Q: What surface of the target does this minibinder cover?

A: A largely hydrophobic patch of helices and loops, with charged residues at its rim, on a response regulator receiver domain protein from Holdemania. All structures and binding effects discussed here are computed, not measured.

Q: The target sequence is: MKIAVIDDSAEDRKLLAEKIQNFCLRESLIYEIRSFSSGNEFLQASRADWDIIFLDIFMNEIDGMTLARTLRGNNVHSLIVFTTSSRDYAIESYDVRAFHYLVKPIPQDKLDEVLRLSEKSIRSRNHYIEVKEGRIMARVLVRDIMYTDYYNHYIQIHTSNRMIKTYMSFAEFSPLLLKYKQFISPYRNCMINMDYVQQMDDHDFLMKDQVQIPINRARKGEIRQAYADYSFKRLNEG

The starting binder is: PTEKEFKLMMELFDEYEKLKEEAKAKGEEMSFSEIMALVREYAKKKGIPKSVVERFIRAVSLVLKVLKKRAQ

Computed backbone of the complex, before any changes:
């Protein structure tokens, strides 16, 4: 889950981010939380693909309601959760199709409820896989997977902020991802998400996290062509 | 913004959205400047302070500028 917290109060911003992090850790979720002190700071960030935006209503320059309404009117489909010290704007939040409205101080149990509903909504909009991580079932969004490898009887699923280990053979695991067009296996017991390739050279993929993944020499032509075809299609779609 | 100013900005946003929907329904492409000229006329008619109108227009403009850049 990619989560933005926009609030001009440093105390409120920090407290909310901590409560969100507590939930994500308890639920074993893959998450990224970024905090912003203003609407301008949020807009200047290079990222536009937020899943959830926690948004204070009363801010200077760009108030939270103007930000939300303008985003919504321009096909931004992020879940919007307003945070405020006032109950007076709950009706206006329904008009902007806000996902939720939270009155400060925000109790952990109320935030947990909103985050569970948010996570369910994100899953219904995105493909995911389910794998056993220790004693629990971890749900991993396909879009968050950069690459997978295999070490000491475990599949290692590499994401932006953590690695997930599952006790599976590559033969058992690989069908879960190879059905999706962005995945290829360039090397024995390894898969990459081509959306996370920064550069392909003659011998390696350079991933966006700077990890190099070797290309099997015997299959070099096949793998390079698959990446070229995928990249061409992506360029023409977007 | 004060609570009164905020409510006025939301009224201006309602008018802005109405004007966008009316233009779309007619198949007309109105520029941001053209729509905001109509918003200014509405605000003048309603006695909304010019400072509130310009604060609203600046806020919407800043968000749209970023969204247009990201769509490129």

How do they meet?

A: On binder helix 1, Phe6, Met10 and Phe13 cover target residues including Phe58, Met65 and Thr66, while Asp14 and Glu17 pair with target Arg69. Binder helix 3 lies across target Leu43, Ile62, Leu67, Thr70 and Leu71. This design is our first template, meaning the best so far, on which each mutant is built.

Q: True or false: E3K+M9R would boost affinity.

A: True, predicted affinity goes up, and this becomes the template. On helix 1, Lys3 gives up a hydrogen bond to target Tyr89 but removes a negative charge beside target Asp88. Arg9 forms a salt bridge with target Asp63, which methionine only grazed. Both plausibly suit this acidic edge, though their contributions can't be separated.

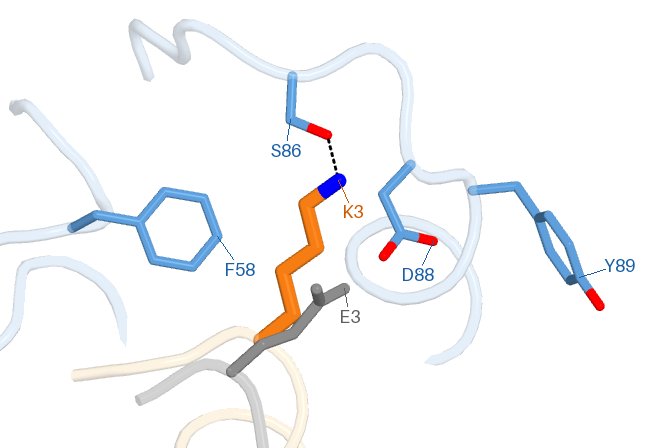
E3K near target Phe58, Asp88 and Tyr89, with the old side chain gray, the new one orange and target residues blue. Here and below, any dashes link polar atoms that lie close in one sampled model; some don't hold up in repeat predictions, and the text doesn't count them.

Q: Does the I57V mutant retain less affinity than the template?

A: No, it is predicted to retain about the same, so the template stays. Neither side chain at this helix 3 position keeps up any contact with the target.

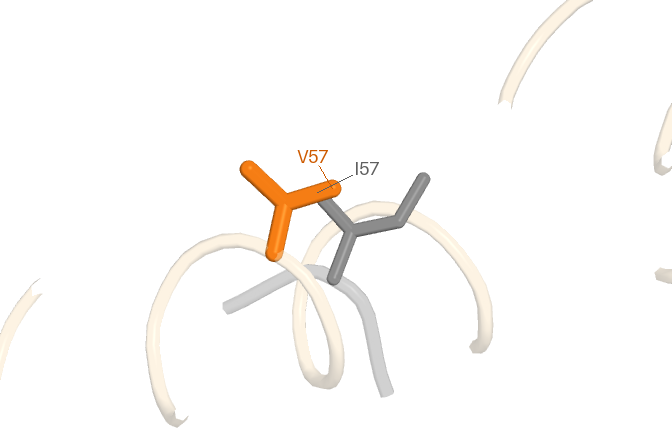
I57V, with no target residue near enough to draw.

Q: Is V60N worse at binding than the template?

A: Yes, far worse in the predictions. Val60, on helix 3, only brushes target Thr66 and Thr70, yet the mutant can't be placed reliably on the target. Perhaps polar asparagine suits this sheltered spot or its helix poorly.

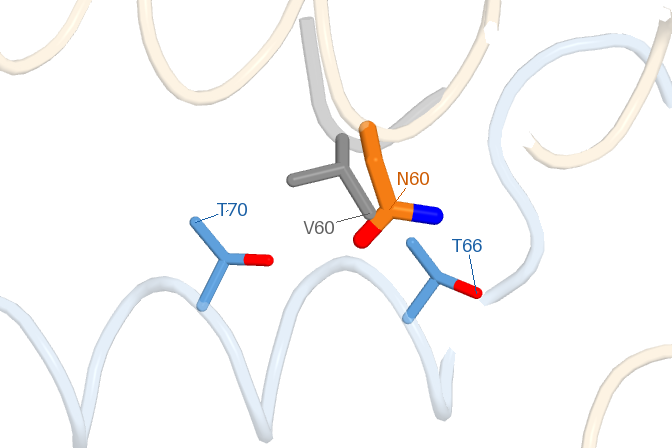
V60N beside target Thr66 and Thr70.

Q: Would D14E+L62F bind less well?

A: Yes, it is expected to bind much less well, and no dependable binding arrangement emerges. In the template, Asp14 on helix 1 pairs with target Arg69, and Leu62 on helix 3 rests against target Glu61 and Ile62. Both replacements are larger, but this mutant can't tell us which does the harm.

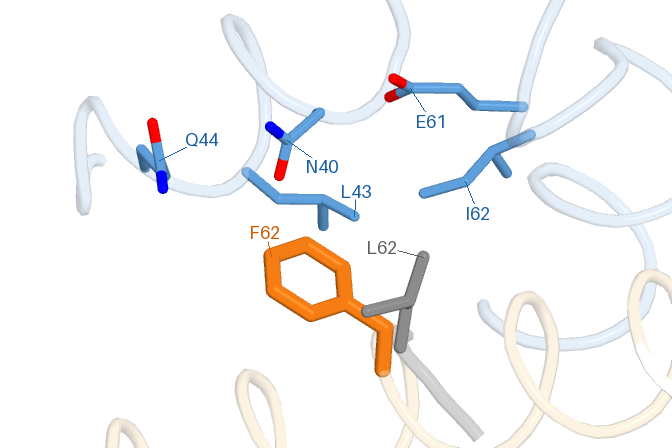
L62F near target Leu43, Glu61 and Ile62.

Q: Does V63Y favour binding or disfavour it?

A: It strongly disfavours predicted binding. Val63, on helix 3, nestles among target Leu43, Ile62, Leu67 and Thr70. With tyrosine, the binder's placement becomes uncertain, suggesting that the pocket can't accommodate a large ring with a polar tip.

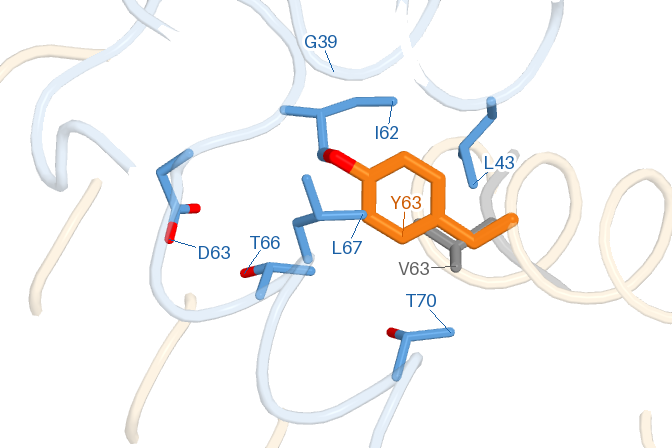
V63Y among target Leu43, Ile62, Leu67 and Thr70.

Q: Suppose someone swapped in D14I. Would that be an upgrade?

A: No, a predicted downgrade. The salt bridge from this helix 1 position to target Arg69 dwindles to a glancing contact, and binder Met10 loses its backbone hydrogen bond to that arginine. Isoleucine has no charge to offer, which probably accounts for the loss.

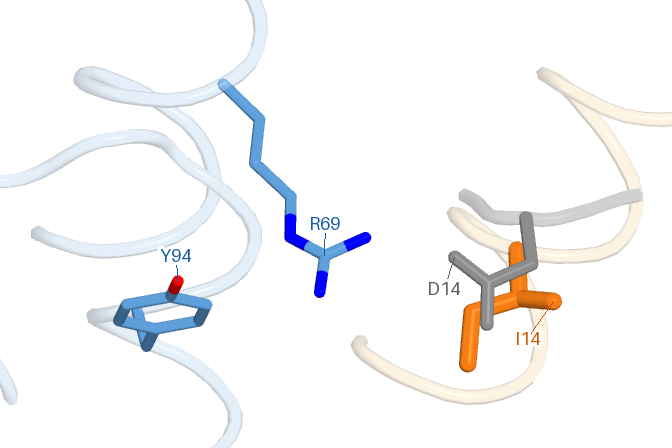
D14I with target Arg69 and Tyr94.

Q: True or false: V63I would raise affinity.

A: True, computed affinity rises, and V63I joins the template. Isoleucine keeps valine's pocket partners and also reaches target Thr66. One extra carbon seems to fill the space where tyrosine was too much. The gain comes despite binder Met10 losing its backbone bond to target Arg69 and binder Leu62 leaving target Glu61.

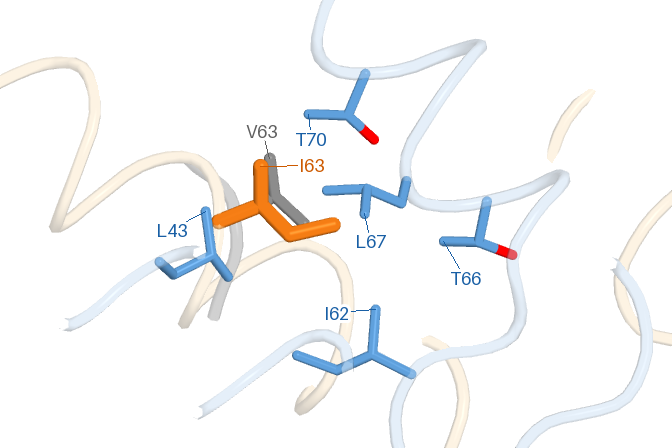
V63I among target Leu43, Ile62, Thr66, Leu67 and Thr70.

Q: Does the binder's L67A mutant retain less affinity?

A: Yes, far less, by prediction. On helix 3, the leucine lies against target Leu71 and Asn74, whereas alanine reaches only Asn74. Losing the hydrophobic contact between the leucines is the likely cost, though binder Pro1 also parts from target Met59.

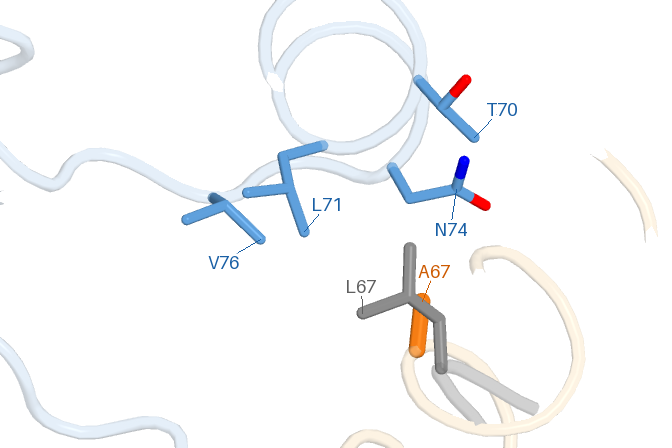
L67A near target Thr70, Leu71, Asn74 and Val76.

Q: Is K3Q worse at binding than the template?

A: No, they're comparable as modelled, so Lys3 stays. Lysine skims target Phe58 and Tyr89, while glutamine settles against both and hydrogen bonds to Tyr89. Closer contact at this end of helix 1 apparently adds little.

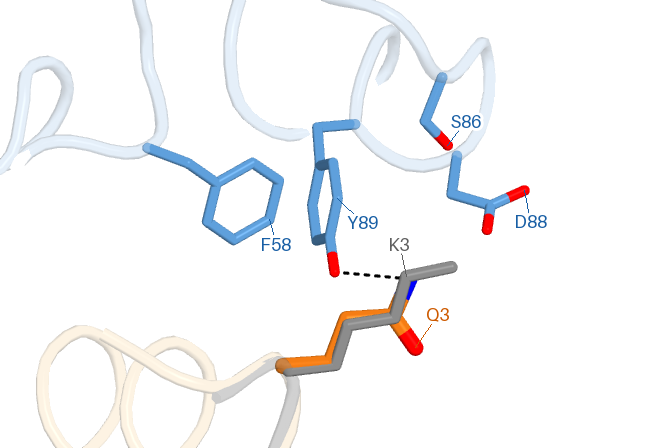
K3Q near target Phe58, Asp88 and Tyr89.

Q: Would I63L+L67V bind less well?

A: Yes, much less well in the predictions, with no trustworthy complex to inspect. These helix 3 mutations alter both the pocket residue and the partner of target Leu71 and Asn74. Both remain hydrophobic, so branching or reach probably matters, but either change could be responsible.

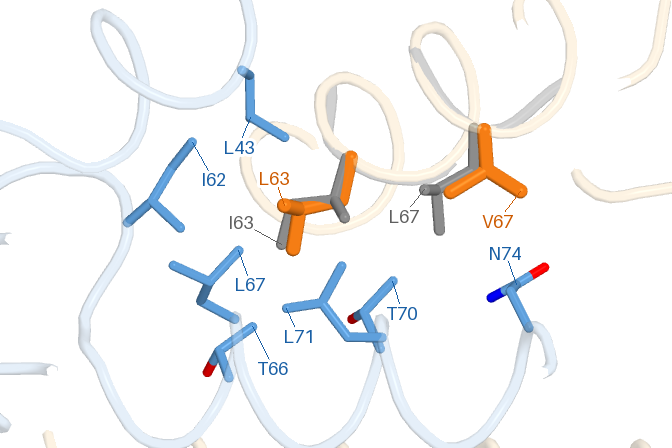
I63L+L67V facing target Leu43, Ile62, Leu67, Leu71 and Asn74.

Q: Does R58F favour binding or disfavour it?

A: It disfavours modelled binding. Arg58, on helix 3, lightly touches target Glu61, and phenylalanine finds no lasting partner. Binder Pro1 loses target Met59, while binder Met10 regains its backbone bond to target Arg69. Lost charge attraction may contribute, but such a faint contact is a thin explanation.

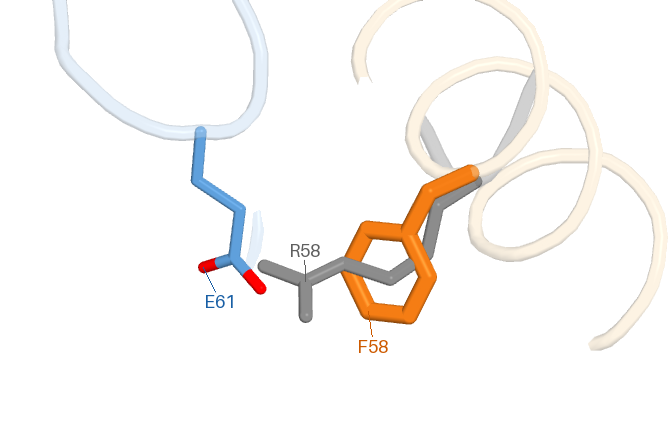
R58F with target Glu61.

Q: Suppose D14E went in alone. Would that be an upgrade?

A: No, a large predicted downgrade. Glu14 still pairs with target Arg69, but binder Glu17 no longer does, and binder Met10 picks up target Glu92. The longer side chain may upset the geometry that lets both acids share the arginine. This could also account for D14E+L62F, leaving the effect of L62F unknown.

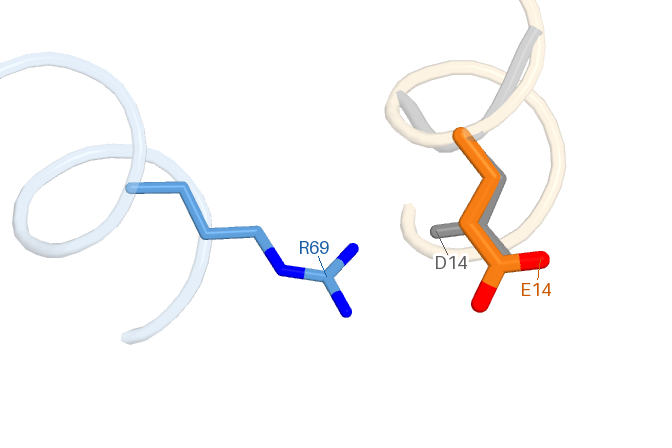
D14E with target Arg69.

Q: True or false: R70L would boost affinity.

A: True, predicted affinity goes up, and the template takes on R70L. Near the end of helix 3, Arg70 hydrogen bonds to the backbone of target Leu43, Ala45 and Arg47 and touches Ala48. Leucine instead lies along the target loop at Ser46, Arg47 and Ala48, while binder Ile63 loses touch with target Ile62. Nonpolar packing may be worth more here than hydrogen bonds that compete with water.

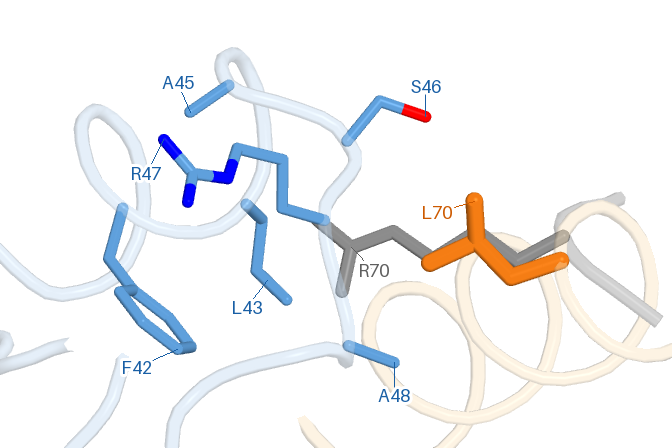
R70L near target Leu43, Ala45, Ser46, Arg47 and Ala48.

Q: Does P1I+K20I retain less affinity than the template?

A: No, it is predicted to hold more, and both mutations carry forward. At the binder's N-terminus, Ile1 keeps proline's contacts with target Met59 and Asp63, adds Phe58 and makes a backbone hydrogen bond to Asn60. Binder Leu62 and Ile63 also regain target Ile62. Position 20, on helix 1, has no persistent target contact before or after. The contacts point to Ile1, but no mutant isolates it.

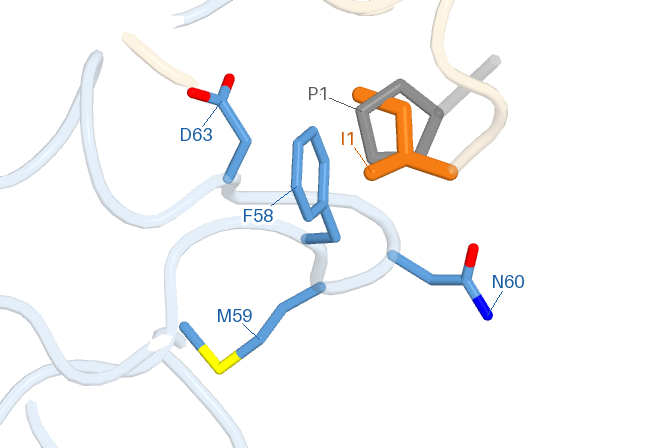
P1I beside target Phe58, Met59, Asn60 and Asp63.

Q: Is R55H+Q72Y worse at binding?

A: Yes, it is computed to be worse, so the template stands. On helix 3, His55 leans on target Glu61 and hydrogen bonds to its backbone, where arginine hardly made contact. At the binder's tail, Tyr72 loses glutamine's faint touch on target Gly238. Binder Leu62 gains target Leu43, but Ile1 loses target Met59 and Asn60, and Ala59 loses target Ile62. Those losses may outweigh the gains, though neither mutation can be singled out.

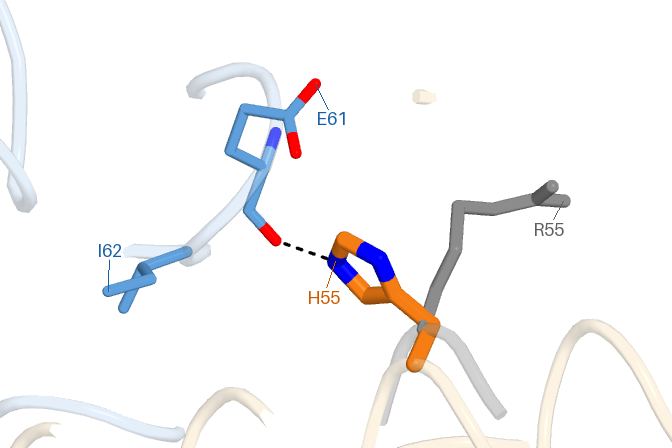
R55H beside target Glu61 and Ile62.

Q: Which design comes out best overall?

A: The one carrying P1I+E3K+M9R+K20I+V63I+R70L. It is predicted to bind far better than the start, with a confidently modelled interface. Its sequence is: ITKKEFKLRMELFDEYEKLIEEAKAKGEEMSFSEIMALVREYAKKKGIPKSVVERFIRAVSLILKVLKKLAQ

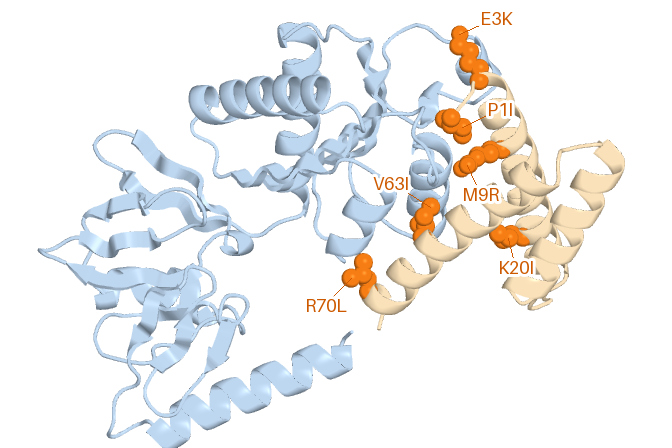
The final complex, with the target pale blue, the binder pale orange and side chains that differ from the start as orange spheres.

Q: So what does this target want from a binder?

A: The predictions favour closely fitted hydrophobic side chains on helix 3: Ile63 in the pocket around target Ile62 and Leu67, binder Leu67 reaching target Leu71, and Leu70 along the target loop from Ser46 to Ala48. On helix 1, Phe6, Met10 and Phe13 supply further packing, though no mutant probes them.

At the rim, they favour complementary charges, with Asp14 and Glu17 sharing target Arg69. Lys3 and Arg9 at the acidic edge, and Ile1 against target Phe58 and Met59, also belong to improved designs, although each arrives as part of a double mutation.

They argue against asparagine at binder position 60, tyrosine at 63, alanine at 67, phenylalanine at 58, and either removing or lengthening the acid at 14. Shape seems to matter as much as chemical class: one added carbon improves predicted binding in V63I and sharply weakens it in D14E.